# Minibinder mutations against an Aeromicrobium haloacid dehalogenase-like hydrolase

The target was a haloacid dehalogenase-like hydrolase from Aeromicrobium.

Target sequence: MSSSPRRIVMDFDGVFTTTDSTAAWLVPRLRARPLLLARAAPWLAGFALTSRRPPARTRVTRRLMDIAFSGQPADELIAELSEFGSALANDPSMTRPAAVEEARSLIAQGHEVTIVSAGMTPLIEAWARALDLPVRVCASVVSGHRGRLRWDDHCFGERKVARLAALGWREWDLVYSDSAHDLPMMRGADAVVLVDGDDALLGRLGRALPGTPVRAARW

Starting binder: MSDYSDLSFEELLRRFREESERLLRSISDPEERRRLRRKFERKERKIRSSPGFREKFEALFREFLRRYGGGGDPAERSREFLRLMMALESSL

Here is the predicted structure of the unmutated complex.
Amino acid sequence: MSSSPRRIVMDFDGVFTTTDSTAAWLVPRLRARPLLLARAAPWLAGFALTSRRPPARTRVTRRLMDIAFSGQPADELIAELSEFGSALANDPSMTRPAAVEEARSLIAQGHEVTIVSAGMTPLIEAWARALDLPVRVCASVVSGHRGRLRWDDHCFGERKVARLAALGWREWDLVYSDSAHDLPMMRGADAVVLVDGDDALLGRLGRALPGTPVRAARW
Amino acid sequence: MSDYSDLSFEELLRRFREESERLLRSISDPEERRRLRRKFERKERKIRSSPGFREKFEALFREFLRRYGGGGDPAERSREFLRLMMALESSL
């Protein structure tokens, strides 16, 4: 009987996955649908150009994903995203076994693990179900409206902290992330695990988070 | 004081607070300082409330004091204090 449960926050893409799960779903879909690709092209360019401008990047992401969802019923898209998440869970080139084992170990010790992600909720929930991983998922909301799927709440950057606060989490013991975009979540953590980051990023986080321990993990 | 095995738990916590205050004094931004103080207070509460966490703290912090309790390079001392705090949060 060790103690009160600790609160563990883990990003999804770059921590549990080897690549961006939204892009991994999106790119083949656009390649298969030339008319959607043509409509998406300016927004793909905007996505590339807004990497350092979070409000603009959020707006571009919403438009790009709404185009990607168009022309198909919401129920069919949710099923497709769920199937993709299940497939991702079973692919060791896309899902990091070490990250899954870390989460299993934390849960076995009685700790609470929440995945906080800009990725799509139905994809990540299906991923977690396929692995039988009892985590909470706090991710970007896609919702049905008049039978169509829309990108509703983009769970990114500062929004991740607001979403955690809505769950009653204002501080957490540990955060796993691969990106400086998660500095807001890292400020709420007692310690930070940087997954597969280089020395430059580790140094940057040390300077941005004085007095908060940061270590690298290689998975 | 060269052997830290005789220090009580409360004395170890008192020295931990002293180390925490040393680190806090190095933080110039008042908002970041307040945030970090809350993190240290939270960590102390976890140490007190968890026998496993307490045992880990006692072992790690006694070793820290053996290495740095008599002085040493301030920058290295601070880095090693941060490593101790990370080790406390590690899942072992």

All structures and binding effects described here came from computation rather than measurement.

## Helix 2 and target Arg187

The first mutant changed binder lysine 39 to isoleucine. This helix 2 lysine had hydrogen-bonded to target Thr212 and the backbone of Arg187 and Ala189. Predicted binding got worse, so the starting design remained the reference, the best design so far. Isoleucine merely rested against target Asp190, and its lack of a side-chain hydrogen-bond donor probably explained the loss.

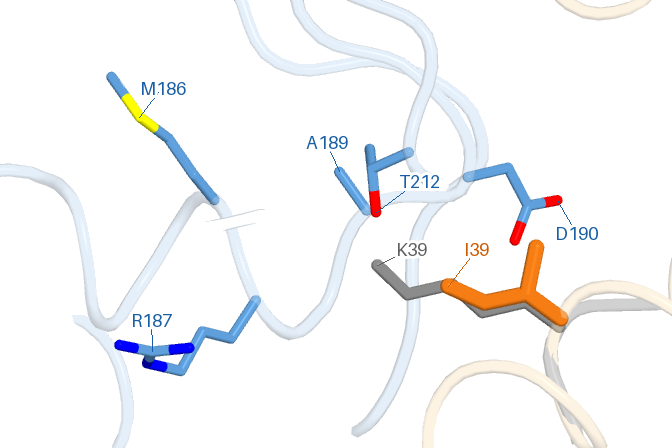
Lysine 39 to isoleucine near target Arg187, Ala189, Asp190 and Thr212, with the old side chain gray, the new orange and target residues blue. These views use one predicted model apiece and draw its polar contacts as dashes; a bond that most other predictions lack is treated as absent in the text.

Next came binder arginine 35 to glutamine, proline 51 to glutamine and serine 91 to arginine. Only Arg35 had made steady contact, lying against the like-charged target Arg187. There was reason to expect much weaker binding. No reliable complex emerged, leaving the cause unclear.

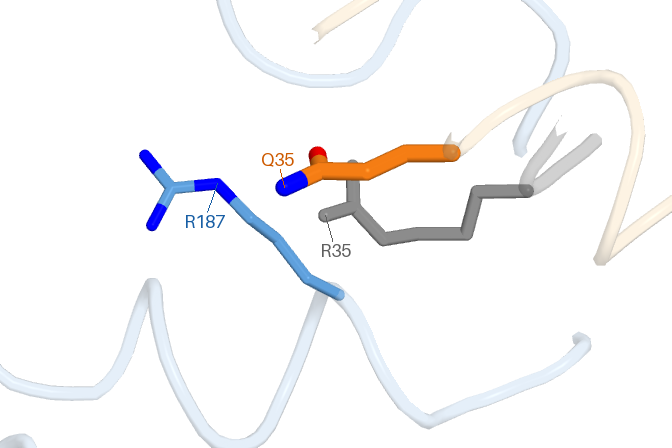
Arginine 35 to glutamine beside target Arg187.

Another mutant combined arginine 35 to glutamine and serine 91 to arginine with arginine 38 to lysine, where the binder had formed a salt bridge to target Glu171. The predicted effect, judged against the reference, was a reduction in binding. Binder Gln35 and Lys38 made no lasting contacts, Arg91 only grazed target Gln109, and binder Glu32 lost its bridge to target Arg187. Binder Arg42 gained a bridge to Glu171, apparently too little compensation.

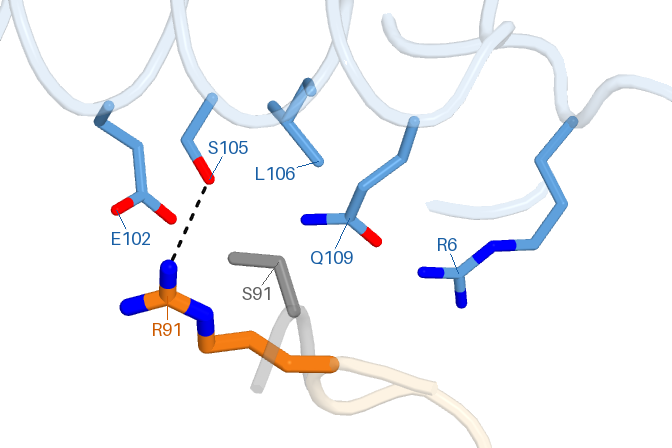
Serine 91 to arginine near target Arg6, Leu106 and Gln109.

## Helices 3 and 4 around target Arg6

Binder glutamate 89 to aspartate shortened a helix 4 residue that had salt-bridged target Arg6 and touched Ala191, close to the acidic Asp173 and Asp190. This mutant probably bound far less strongly, and its placement was uncertain. Since the charge was unchanged, reach may have mattered, as may aspartate's poorer fit in helices.

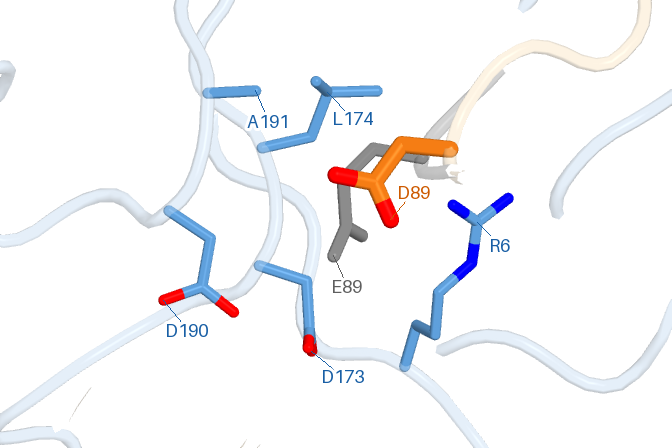
Glutamate 89 to aspartate near target Arg6, Asp173, Asp190 and Ala191.

Binder leucine 23 to glycine was paired with phenylalanine 53 to glutamate. The helix 1 leucine had leaned on target Gly211, while the helix 3 phenylalanine had just brushed target Arg6. For this pair, predicted binding got better, and the mutant became the reference. Gly23 made no steady contact, but Glu53 lay against target Ser3 and Ser4 and salt-bridged Arg6, while binder Ser91 gained a hydrogen bond to target Gln109. The new charge pair was a plausible cause, though neither mutation was tested alone.

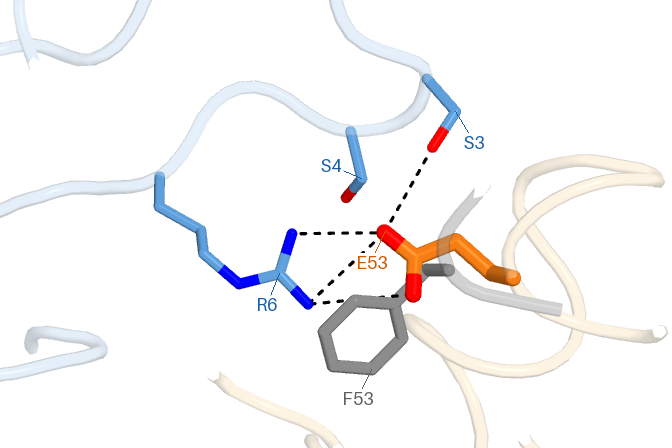
Phenylalanine 53 to glutamate beside target Ser3, Ser4 and Arg6.

The next mutant carried lysine 39 to arginine, leucine 82 to isoleucine and glutamate 89 to arginine. Alongside the hydrogen bonds of binder Lys39 and the bridge of Glu89, this involved Leu82, which had covered target Gly211, Thr212 and Pro213. Much weaker binding was expected, and the mutant was dropped. It had no dependable docked structure, though an arginine at 89 could have repelled target Arg6.

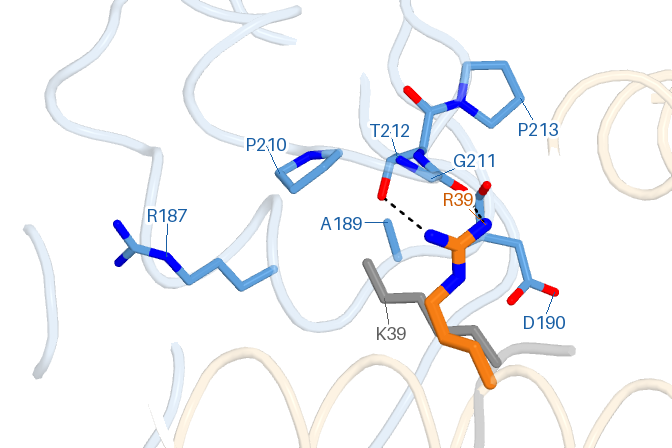
Lysine 39 to arginine near target Arg187, Ala189 and Thr212.

Binder phenylalanine 40 to histidine, serine 50 to glutamine and glutamate 89 to leucine followed. Phe40 had grazed target Gly211, Ser50 had no steady partner, and Glu89 had bridged target Arg6. The computed effect was a large reduction in binding, with no convincing arrangement of the complex. Leucine could not keep that bridge, but the other mutations may also have contributed.

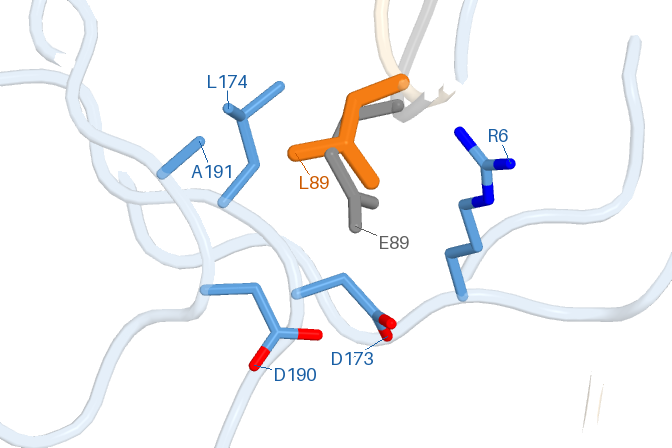
Glutamate 89 to leucine near target Arg6, Asp173 and Asp190.

## The target's aspartate pair and N-terminus

Binder lysine 46 to valine came with serine 50 to histidine, in a loop. The helix 2 lysine had salt-bridged both target Asp173 and Asp190. This mutant probably bound much less strongly than the reference. Val46 only skimmed target Ser4, while His50 settled against Ser3 and Ser4. Leaving the aspartates without their shared positive partner likely outweighed that added contact.

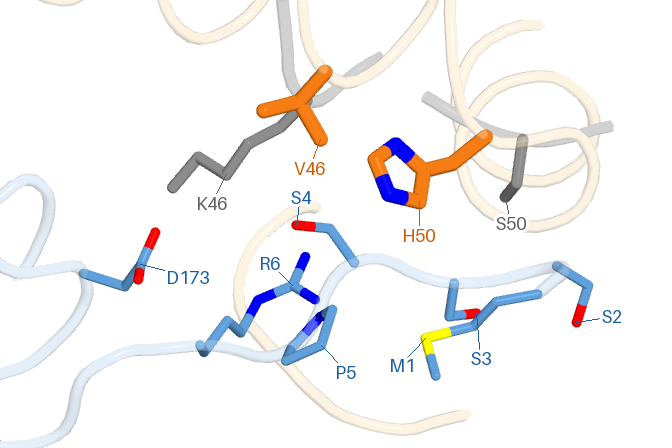
Lysine 46 to valine and serine 50 to histidine near target Ser3, Ser4, Arg6 and Asp173.

Lysine 39 to arginine and lysine 46 to serine then altered the binder's backbone hydrogen bonds and its bridges to the target aspartates together. Here, modelled binding got far worse. No trustworthy pose was found. Serine lacked the charge and length to replace Lys46, and arginine's broad tip may have fitted poorly at 39.

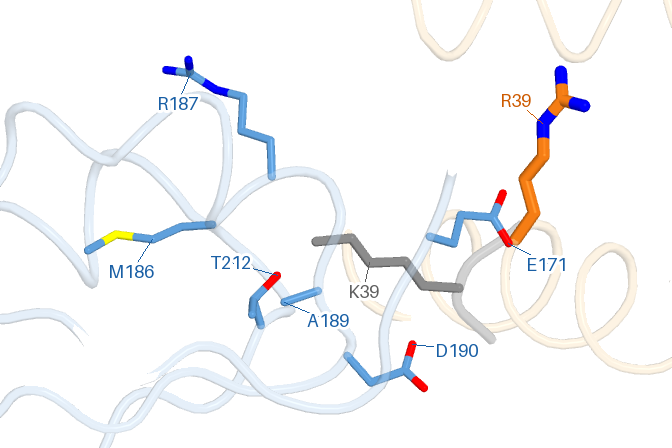
Lysine 39 to arginine near target Glu171, Arg187, Ala189 and Asp190.

Binder serine 50 to alanine accompanied glutamate 53 to arginine, replacing a residue that had bridged target Arg6. There was reason to expect far weaker binding. Ala50 made only glancing contact with target Ser2, while Arg53 put positive charge beside Arg6, and binder Ser91 lost its bond to target Gln109. Turning attraction into repulsion was the likely cause, consistent with the earlier gain involving glutamate here.

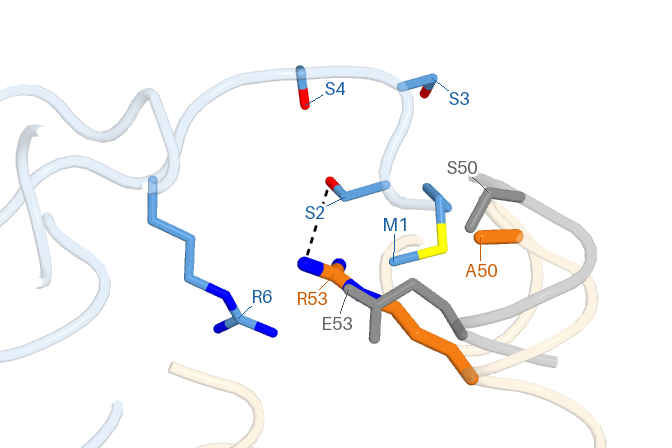
Glutamate 53 to arginine and serine 50 to alanine near target Ser2, Ser3, Ser4 and Arg6.

Helix 2 next received arginine 35 to asparagine, leucine 36 to methionine and lysine 46 to arginine. The old residues had met target Arg187, Gly211 and the aspartate pair, respectively. Against the reference, the predicted effect was a steep drop in binding. Asn35 hydrogen-bonded to the target's Arg187 backbone and Met36 touched Gly211 and Thr212, but Arg46 bridged only Asp173 and pressed against the like-charged Arg6. That may have hurt, although no mutation was isolated.

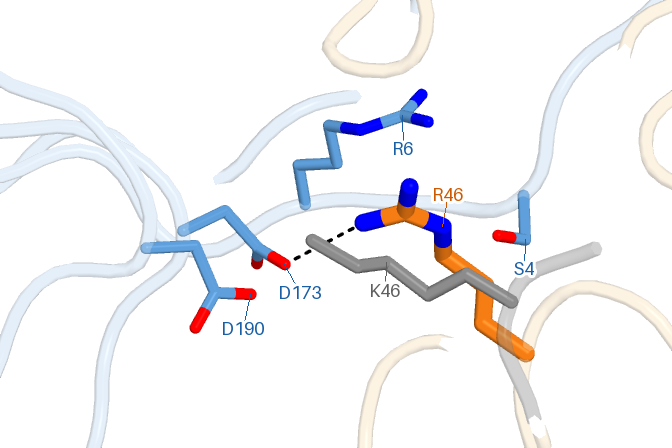
Lysine 46 to arginine near target Arg6, Asp173 and Asp190.

## The target's Gly211 loop and Arg187

Binder leucine 82 to valine shrank the helix 4 side chain covering target Gly211, Thr212 and Pro213. The mutant probably bound far less strongly and could not be placed with confidence. Valine is shorter and branches next to the backbone, so it may have failed to reach the loop or disturbed its own helix.

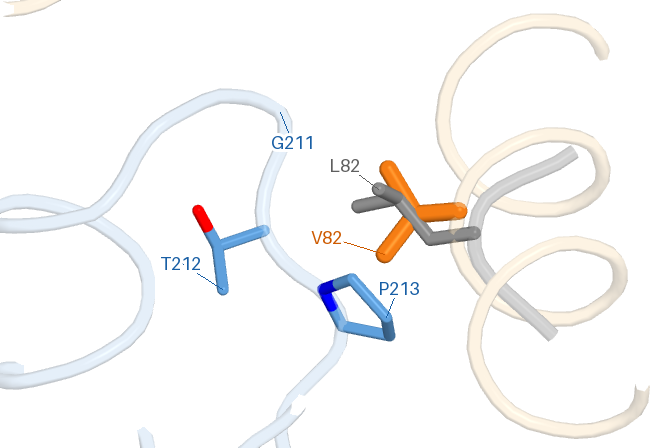
Leucine 82 to valine, overlaid on the reference pose, beside target Gly211, Thr212 and Pro213.

Glutamate 32 to isoleucine, leucine 36 to phenylalanine and lysine 39 to leucine came together. In the reference, binder Glu32 had no steady contact, Leu36 touched target Gly211, and Lys39 hydrogen-bonded to target Arg187, Ala189 and Thr212. With these mutations, predicted binding got much worse, and the binding mode was unresolved. Like isoleucine before it, leucine at 39 could not supply those bonds, a likely part of the loss.

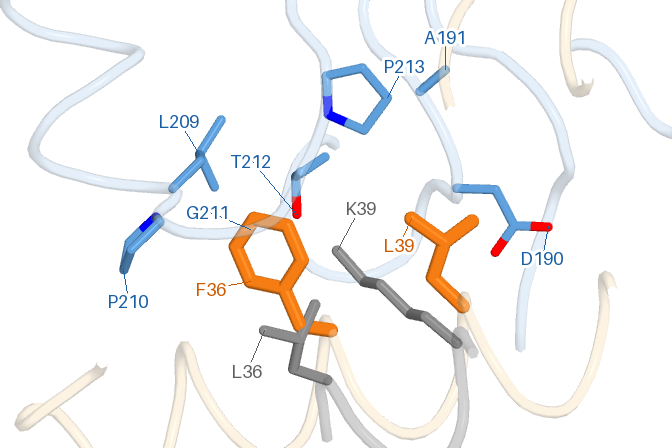
Lysine 39 to leucine and leucine 36 to phenylalanine, overlaid on the reference pose, near target Asp190, Gly211 and Thr212.

Binder arginine 35 to leucine changed only the residue lying against target Arg187. Stronger binding was expected, and this mutant became the reference. Leucine kept the contact without the like charge, and binder Arg38 regained a bridge to target Glu171. Relieved repulsion probably helped, along with nonpolar contact against the arginine's carbon chain. Glutamine and asparagine had also removed the charge, but were polar and had appeared only alongside other mutations.

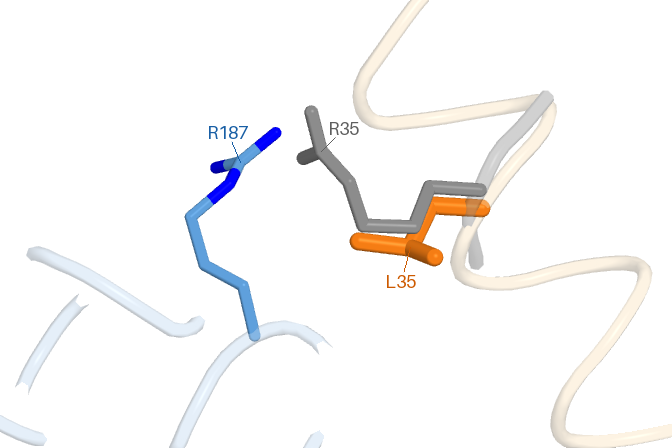
Arginine 35 to leucine beside target Arg187.

## The binder's tail and helix 2

The following mutant combined arginine 38 to asparagine, lysine 43 to arginine and serine 91 to leucine. These binder residues had, respectively, bridged target Glu171, grazed Asp190 and hydrogen-bonded to Gln109. The predicted effect was a large improvement in binding, and all three mutations passed into the reference. Asn38 lost the bridge, while Arg43 hydrogen-bonded to the target's Asp190 backbone. Leu91 nestled among target Arg6, Leu106, His111 and Leu174 with a backbone hydrogen bond involving Gln109, and binder Leu92 gained contact with target Glu102 and Ser105. Burying the tail's nonpolar side chains was a plausible source of the gain, though Arg43 may have shared the credit.

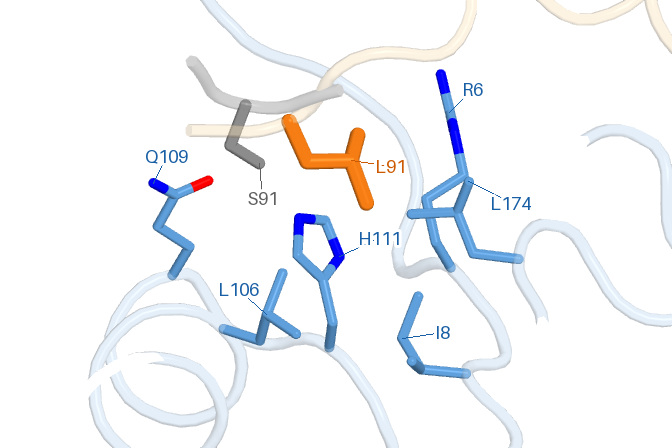
Serine 91 to leucine among target Arg6, Leu106, Gln109, His111 and Leu174.

Binder lysine 46 to tryptophan replaced the side chain that bridged both target aspartates and lay along Arg6. This mutant probably bound much less strongly, and no credible complex was obtained. A bulky, uncharged ring could not form those salt bridges and may have crowded the site.

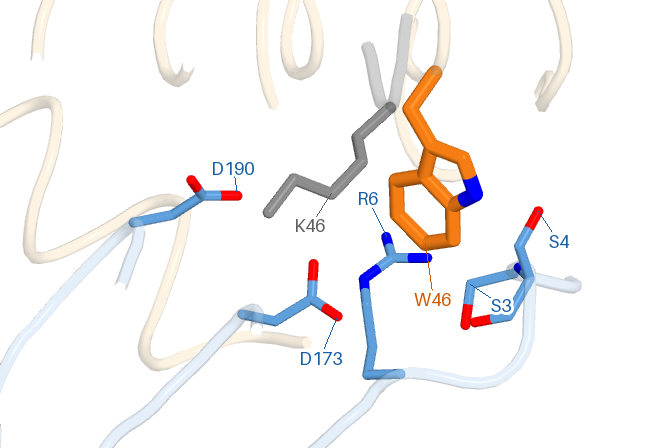
Lysine 46 to tryptophan, overlaid on the reference pose, near target Arg6, Asp173 and Asp190.

Glutamate 32 to methionine, lysine 39 to proline and leucine 91 to phenylalanine were applied together. Binder Glu32 had brushed target Arg187 and Ala208, Lys39 had kept its hydrogen bonds, and Leu91 had occupied the pocket by target Leu106. As for this combination, computed binding got far worse, without a well-defined pose. Proline would remove those bonds and could kink helix 2, so the result said little about phenylalanine at 91.

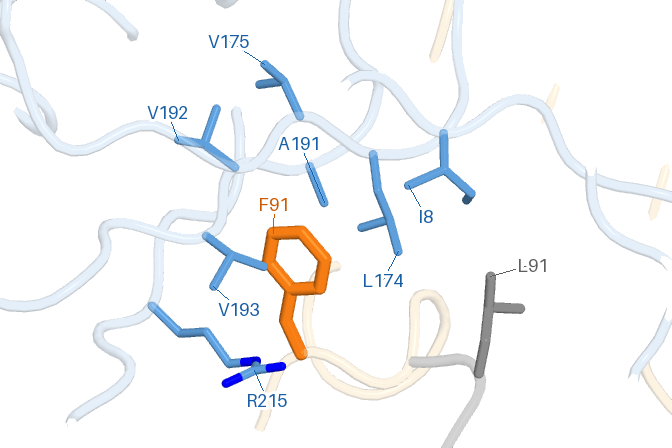
Leucine 91 to phenylalanine, overlaid on the reference pose, near target Ile8, Leu174 and Val193.

Binder leucine 36 to alanine was paired with lysine 46 to arginine, at the contacts with target Gly211 and the aspartate pair. There was reason to expect much weaker binding. Ala36 only skimmed target Pro210, and binder Leu82 lost touch with target Thr212. Arg46 kept both salt bridges this time, so thinner packing on the loop was a plausible cause, though the arginine could not be ruled out.

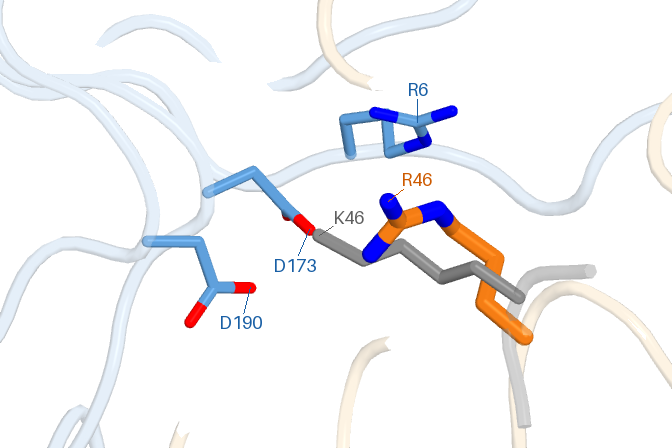
Lysine 46 to arginine near target Arg6, Asp173 and Asp190.

## The whole interface

The best design carried leucine 23 to glycine, arginine 35 to leucine, arginine 38 to asparagine, lysine 43 to arginine, phenylalanine 53 to glutamate and serine 91 to leucine. It was predicted to bind far better than the starting design, with a confidently modelled interface.

Final binder: MSDYSDLSFEELLRRFREESERGLRSISDPEERRLLRNKFERRERKIRSSPGEREKFEALFREFLRRYGGGGDPAERSREFLRLMMALESLL

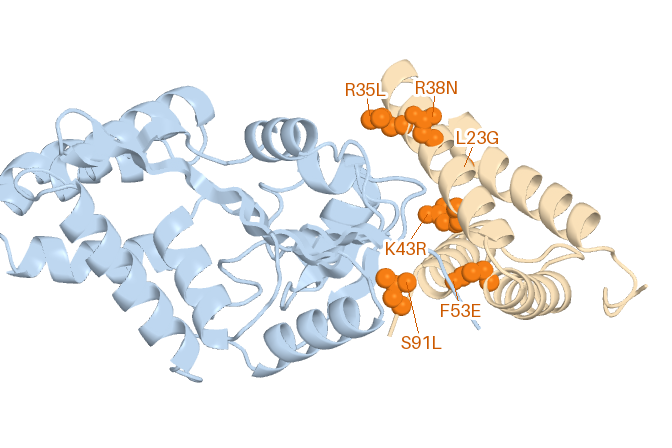
The final complex, with the target pale blue, the binder pale orange and side chains that differ from the start as orange spheres.

The predictions favored lysine at binder position 39, donating hydrogen bonds to the target's backbone and Thr212, and lysine at 46, bridging target Asp173 and Asp190. Binder Arg42 and Arg43 added contacts to Asp190. Near target Arg6 they favored glutamate at 53, and every mutant that replaced binder Glu89 fared poorly, although its own salt bridge was absent from the final model.

They also favored nonpolar cover for the target's Gly211 to Pro213 loop, from binder Leu36, Leu82, Met85 and Met86, along with leucine at 35 beside target Arg187 and leucine at 91 in the pocket by target Leu106 and Leu174. They argued against replacing either key lysine, shortening the side chains at 36, 82 or 89, and putting positive charge at binder positions 35 or 53, which faced target arginines.